The target was the maltose acetyltransferase domain-containing protein from Corynebacterium macginleyi.

Target sequence: MDEQKPHDLQRYGTWERMTGGQWHLPGMGDIDKEHQRTFGLIGQFNDLHNTDKGQAQAILREILPEESHVPGAHAPLNMEYGCNIVCGEDVFINFGSSILAQAKVTFGDRVLIGPNCSFITVSHPVNDHAMCECGWEIAHSITVGRNTWGGAAN

Starting minibinder sequence: MRMYLYIQSDGDVDVELDWNDDDSLTATVTDSDGDSESKVLDEDDDGNKYATFSNGTEVFMIFTNQ

All structures and outcomes below were computed with a structural model, so they are plausible predictions that no measurement has confirmed.

## Candidate 1: Asp10→Trp

The binder substitution Asp10→Trp lowered predicted affinity, and the starting design remained the incumbent. Asp10 sat in the loop between the binder's first two strands, resting against target Trp23 and hydrogen-bonding to it through the backbone. The variant could not be placed reliably on the target, so it was only an inference that the bulky indole suited this turn less well than a small polar group.

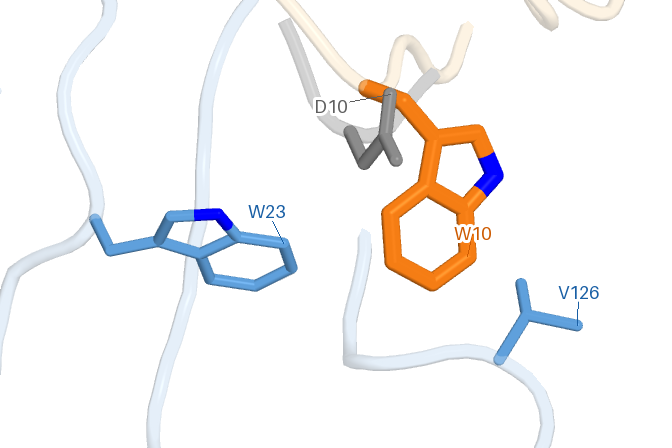
Asp10→Trp overlaid on the incumbent's pose, with the old side chain in gray, the new one in orange, and target Trp23 and Val126 in blue. These views use one predicted model apiece and draw its polar contacts as dashes; only those that persist from model to model count as bonds in the text.

## Candidate 2: Val13→Leu and Met61→Tyr

Combining Val13→Leu with Met61→Tyr gave a candidate that underperformed in silico. Val13, on the binder's second strand, had lain against target His140, while Met61, on its seventh, had no consistent target contact. No dependable binding geometry emerged to show which substitution was responsible.

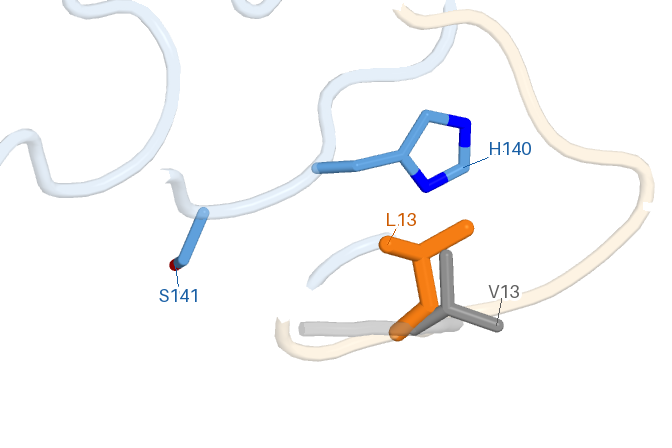
Val13→Leu superimposed on the incumbent's pose, beside target His140 and Ser141.

## Candidate 3: Glu16→Thr

Predicted affinity was higher with Glu16→Thr, and this candidate became the incumbent. Both side chains touched target Thr143 from the binder's second strand, and binder Trp19 gained a contact with target Gly150. Threonine's β-branched side chain favors an extended backbone, so it may have steadied the stretch where binder Val15 and Leu17 paired with the target.

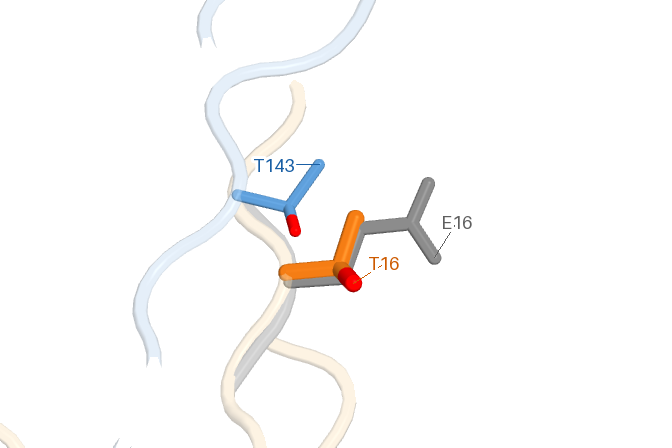
Glu16→Thr next to target Thr143.

## Candidate 4: Leu5→Met and Leu17→Lys

With Leu5→Met and Leu17→Lys, predicted affinity fell far below the incumbent's. Binder Leu5, on the first strand, had made backbone hydrogen bonds with target Ser118 and Ile120 while nestling against Phe119 and Ile142. Binder Leu17 had paired with the backbone of target Thr143 and Gly145. The variant's placement was uncertain; a more flexible side chain on the hydrophobic patch, a new charge on the pairing strand, or both could have been at fault.

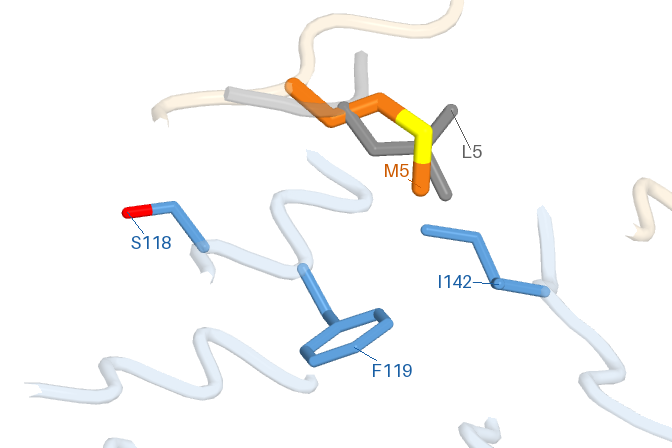
Leu5→Met with target Ser118, Phe119 and Ile142.

## Candidate 5: Met3→Ile and Thr16→Glu

The pair Met3→Ile and Thr16→Glu underperformed by a wide margin in silico. Met3, on the binder's first strand, had bonded to the backbone of target Asn116 and Ser118 and lain against Cys117 and Phe119. Restoring glutamate opposite target Thr143 undid the earlier gain and probably explained part of the loss, but the modelled complex was too uncertain to reveal what isoleucine did.

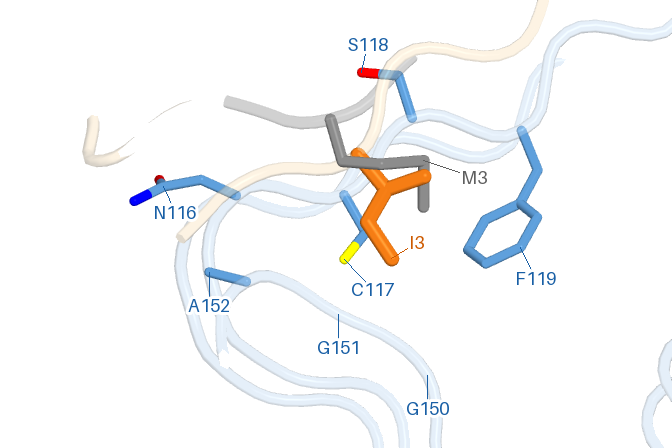
Met3→Ile laid onto the incumbent's pose, near target Asn116 to Phe119 and Gly150 to Ala152.

## Candidate 6: Asp14→Ser and Thr16→Glu

Asp14→Ser together with Thr16→Glu gave much lower predicted affinity. In the incumbent, these positions shared a face of the second strand and touched target Ser141 and Thr143, respectively. The variant found no convincing position on the target. Losing threonine was already unfavorable, and serine may have added to the cost, though it was not tested alone.

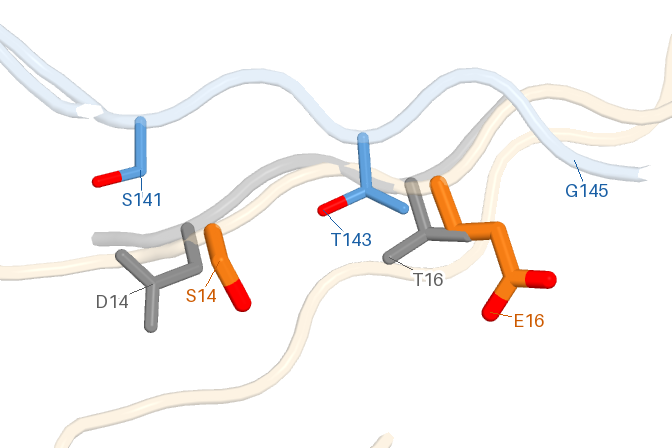
Thr16→Glu and Asp14→Ser alongside target Ser141, Thr143 and Gly145.

## Candidate 7: Met3→Phe and Trp19→Arg

A candidate carrying Met3→Phe and Trp19→Arg underperformed the incumbent in silico. Phenylalanine still met target Cys117 and Phe119 and also reached Gly150, but the backbone bond to target Asn116 was lost. On the binder's second strand, Arg19 touched target Trp149, whereas tryptophan had touched Thr148 and Gly150. Shortened pairing along the first strand was a plausible cause, although the substitutions' effects were not separated.

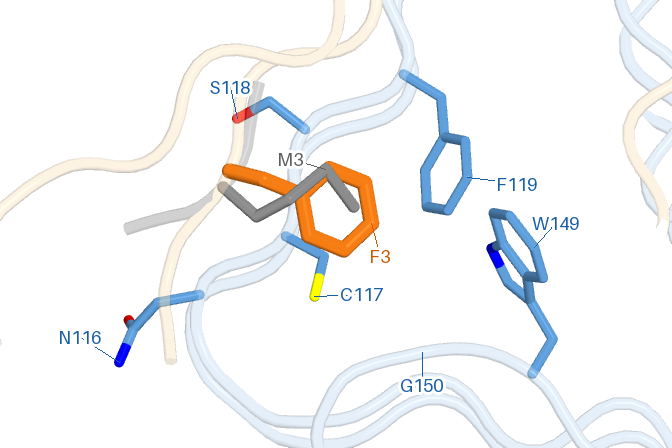
Met3→Phe among target Asn116 to Phe119, Trp149 and Gly150.

## Candidate 8: Asp12→Pro and Trp19→Arg

A candidate carrying Asp12→Pro and Trp19→Arg far outperformed the incumbent in silico and replaced it. In the binder's loop, Asp12 had only grazed target Gly20 and Gly21, whereas proline settled against Gly21. Binder Arg19 kept tryptophan's contact with target Thr148, exchanged Gly150 for Trp149, and hydrogen-bonded to the Trp149 backbone. Binder Val13 also gained backbone pairing with target Ser141.

Proline may have stiffened the entry to the second strand while arginine secured its far end, but neither could be credited alone. Arginine's presence here did suggest that Phe3 had been the liability in candidate 7.

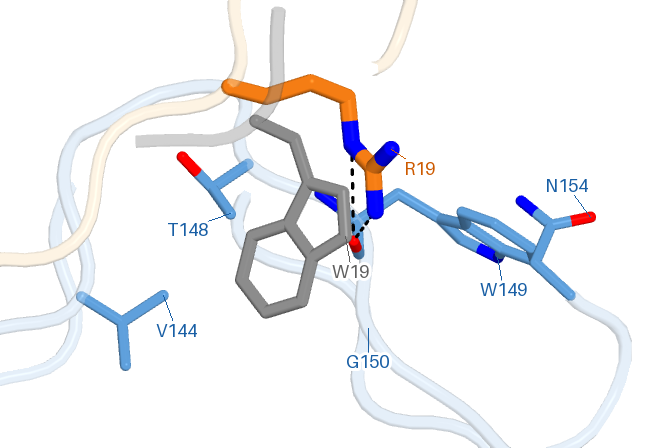
Trp19→Arg with target Val144, Thr148, Trp149, Gly150 and Asn154.

## Candidate 9: Met3→Ile

On its own, Met3→Ile sharply lowered predicted affinity. Isoleucine preserved the backbone bonds to target Asn116 and Ser118 and the contact with Cys117, but it touched target Gly151 instead of Phe119. With the pairing at this position intact, the likely explanation was shape: a shorter, branched side chain could not reach the aromatic ring as methionine had.

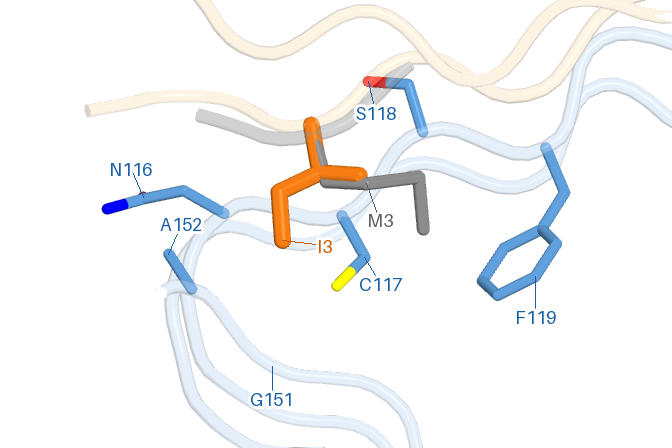
Met3→Ile beside target Asn116 to Phe119, Gly151 and Ala152.

## Candidate 10: Arg2→Met and Asp14→Glu

Predicted affinity was essentially unchanged by Arg2→Met and Asp14→Glu, and neither was carried forward. Methionine leaned on target Asn116 as arginine had. Glutamate stayed against target Ser141 but lost aspartate's hydrogen bond to it, while binder Lys49 gained a bond to the backbone of target Asn154. These changes may have been minor or may have offset each other.

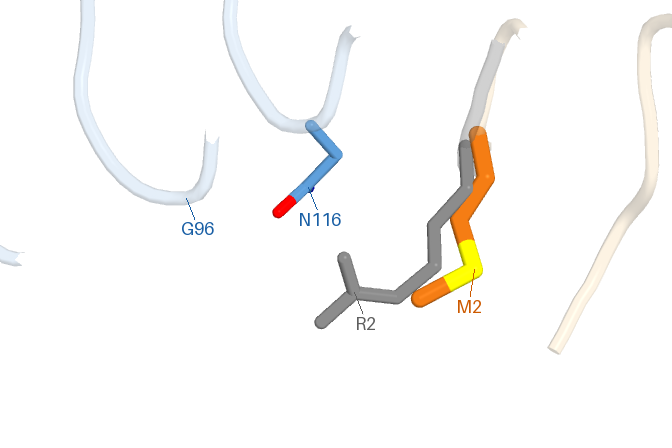
Arg2→Met near target Gly96 and Asn116.

## Candidate 11: Leu5→Phe and Val13→Gln

Leu5→Phe and Val13→Gln together raised predicted affinity, and both entered the incumbent. Phenylalanine retained leucine's backbone bonds and its contacts with target Phe119 and Ile142, perhaps filling that hydrophobic patch more fully. Glutamine kept valine's interactions with target His140 and Ser141 and added a hydrogen bond from its own backbone to His140.

The gain belonged to the pair, and it came despite losses elsewhere. Binder Tyr6 and Asp14 no longer fitted closely against target Ile120 and Ser141, respectively, and binder Ser9 lost its backbone bond to target His140.

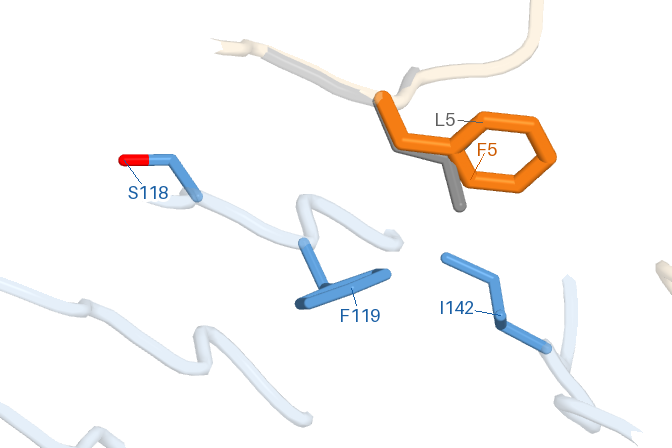
Leu5→Phe with target Ser118, Phe119 and Ile142.

## Candidate 12: Met3→His and Pro12→Asn

Introducing Met3→His and Pro12→Asn left predicted affinity far lower. Histidine gave up methionine's backbone pairing and hydrophobic contacts, merely brushing target Asn116, and asparagine met target His140 instead of Gly21. The binder shifted: its Arg2 and Tyr4 left target Asn116 and Ser118, and its Phe5 lost the bond to target Ile120 while picking up Cys117 and Gly150. A polar ring at a hydrophobic site may have dislodged the first strand, though losing proline could also have contributed.

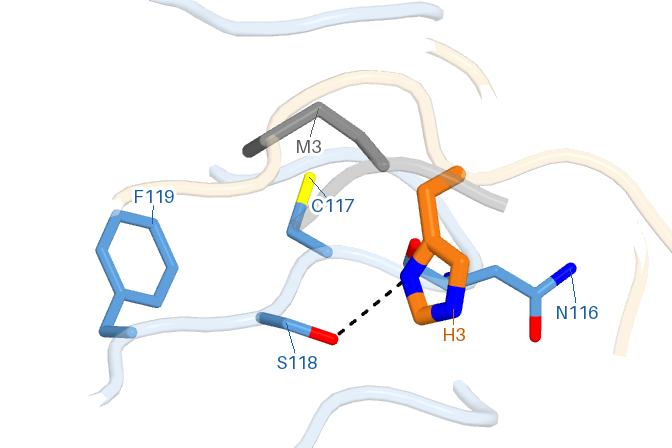
Met3→His beside target Asn116, Cys117, Ser118 and Phe119.

## Candidate 13: Met3→Phe and Phe5→Leu

The combination of Met3→Phe and Phe5→Leu underperformed heavily in silico. Leucine kept the same target partners as binder Phe5. Binder Phe3 held on to target Cys117 and Ser118 but lost the Phe119 contact and the backbone bond to Asn116. That bond had also disappeared in candidate 7, suggesting that a rigid ring fitted poorly here, although the smaller side chain at position 5 may have shared the blame.

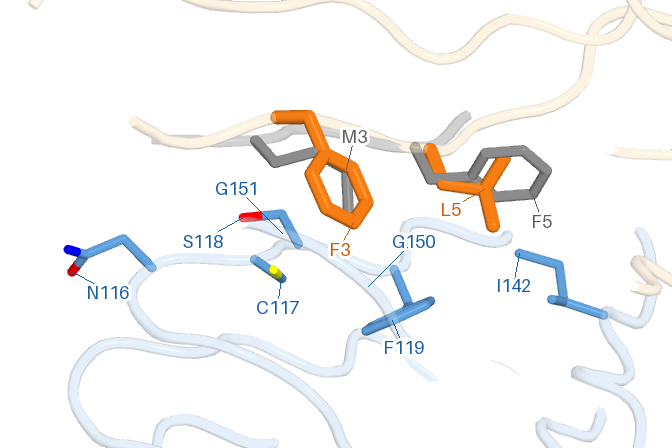
Met3→Phe and Phe5→Leu among target Asn116 to Phe119, Ile142, Gly150 and Gly151.

## Candidate 14: Ile7→Gln and Arg19→Asn

Predicted affinity dropped steeply with Ile7→Gln and Arg19→Asn. Ile7, on the binder's first strand, had rested on target His140 and Ile142, and binder Arg19 had lain along target Thr148 and Trp149. The variant yielded no trustworthy complex. An amide in place of a hydrophobic contact and a shorter reach at position 19 were both possible causes.

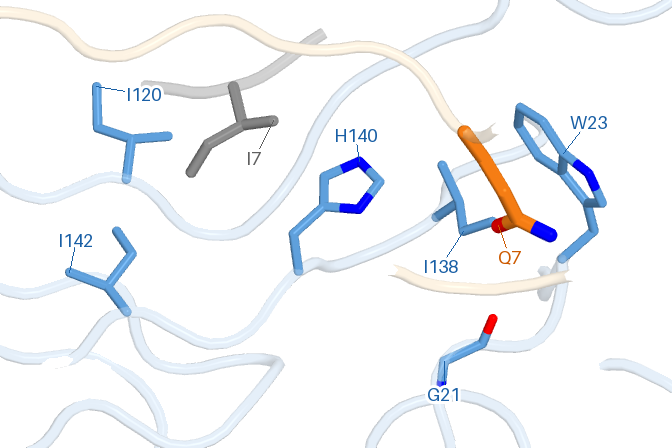
Ile7→Gln overlaid on the incumbent's pose, with target Gly21, Trp23, Ile120, Ile138, His140 and Ile142.

## Candidate 15: Gln13→Tyr and Arg19→Ser

With Gln13→Tyr and Arg19→Ser, the design underperformed in silico. Tyrosine still touched target His140 and paired with Ser141, but lacked the backbone bond to His140. Serine stayed against target Thr148 while losing the hydrogen bond to it and the contact with Trp149. Binder Ser9 and Asp14 regained contacts with target His140 and Ser141, respectively, which apparently did not compensate.

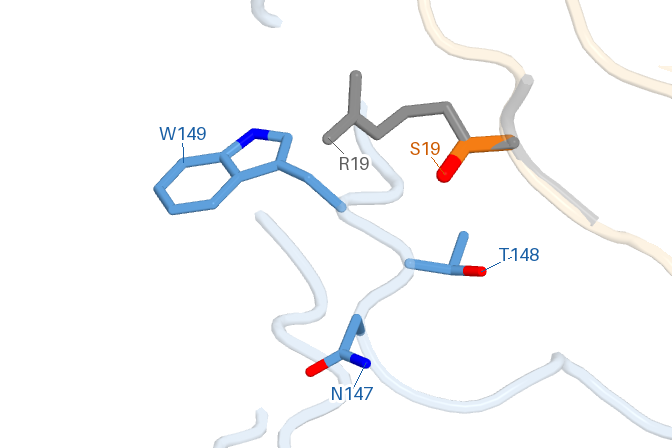
Arg19→Ser next to target Asn147, Thr148 and Trp149.

## Candidate 16: Pro12→Leu

The single substitution Pro12→Leu lowered predicted affinity. Leucine touched target Gly21 just as proline had, and binder Asp14 even regained close contact with target Ser141, so the contacts did not explain the result. Proline's restricted backbone may have helped hold the loop in shape.

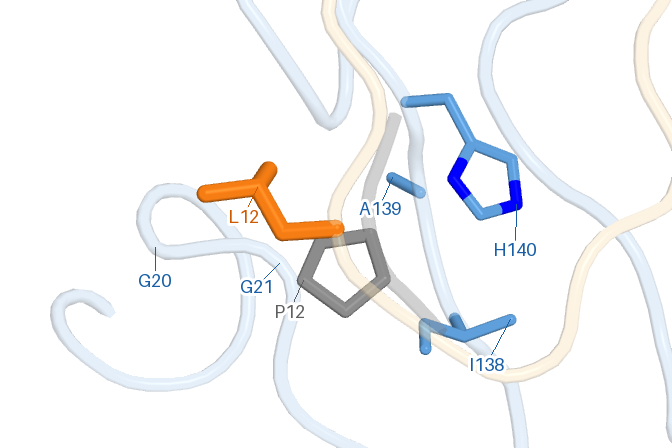
Pro12→Leu near target Gly20, Gly21 and Ile138 to His140.

## Candidate 17: Tyr6→Leu and Asp14→Glu

Tyr6→Leu paired with Asp14→Glu underperformed the incumbent in silico. At binder position 6, on the first strand, both side chains only skimmed target Ile120. Glutamate lost aspartate's hydrogen bond to target Ser141 and made just glancing contact with Ser141 and Thr143. That bond had been lost at no net cost in candidate 10, so the decline may have reflected Leu6 or the different surrounding sequence.

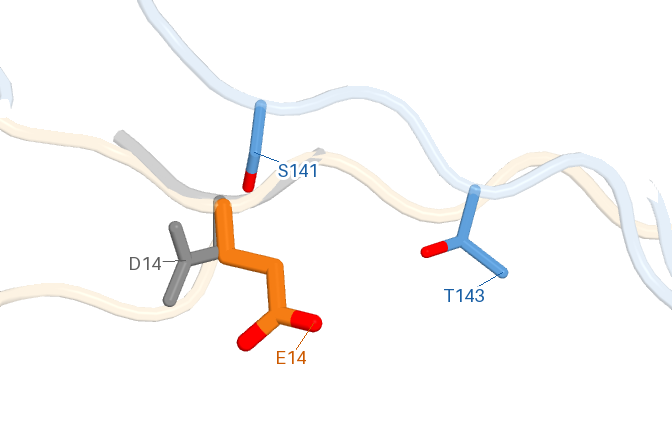
Asp14→Glu beside target Ser141 and Thr143.

## The resulting design and the target's preferences

Candidate 11 was the best design overall, with far higher predicted affinity than the start and a confidently modelled interface. It carried Leu5→Phe, Asp12→Pro, Val13→Gln, Glu16→Thr and Trp19→Arg.

Final sequence: MRMYFYIQSDGPQDVTLDRNDDDSLTATVTDSDGDSESKVLDEDDDGNKYATFSNGTEVFMIFTNQ

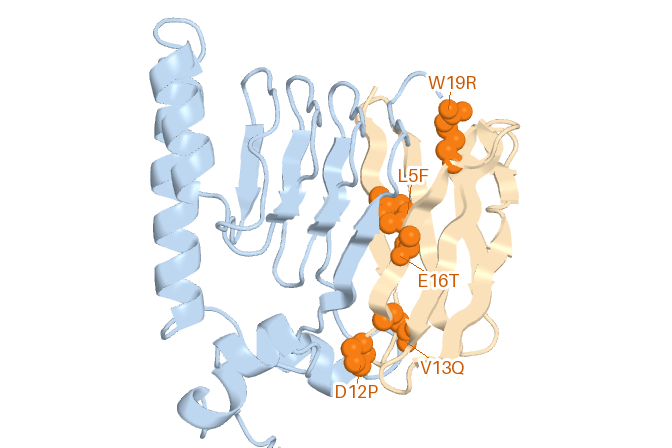
The final complex, with the target in pale blue, the binder in pale orange and the side chains that differ from the start as orange spheres.

The predictions favored a binder that paired its first two strands with the target's backbone. Binder positions 3 and 5 bonded to target Asn116, Ser118 and Ile120, and positions 13, 15 and 17 to target Ser141, Thr143 and Gly145.

On the first strand, they favored hydrophobic side chains facing target Cys117, Phe119 and Ile142: flexible, unbranched methionine at position 3, phenylalanine at 5 and isoleucine at 7. Through the loop and second strand, they favored aspartate at 10, proline at 12, glutamine at 13 against target His140, threonine at 16 against target Thr143, and a long arginine at 19 reaching target Trp149. Single substitutions supported the choices at 3, 10, 12 and 16, while the others rested on paired changes.

The clearest thing to avoid was replacing binder Met3, since every candidate with isoleucine, phenylalanine or histidine there had lower predicted affinity. Tryptophan at 10, leucine at 12 and glutamate at 16 were also disfavored. Paired substitutions argued, less firmly, against polar or charged residues at 7 and 17 and short side chains at 19.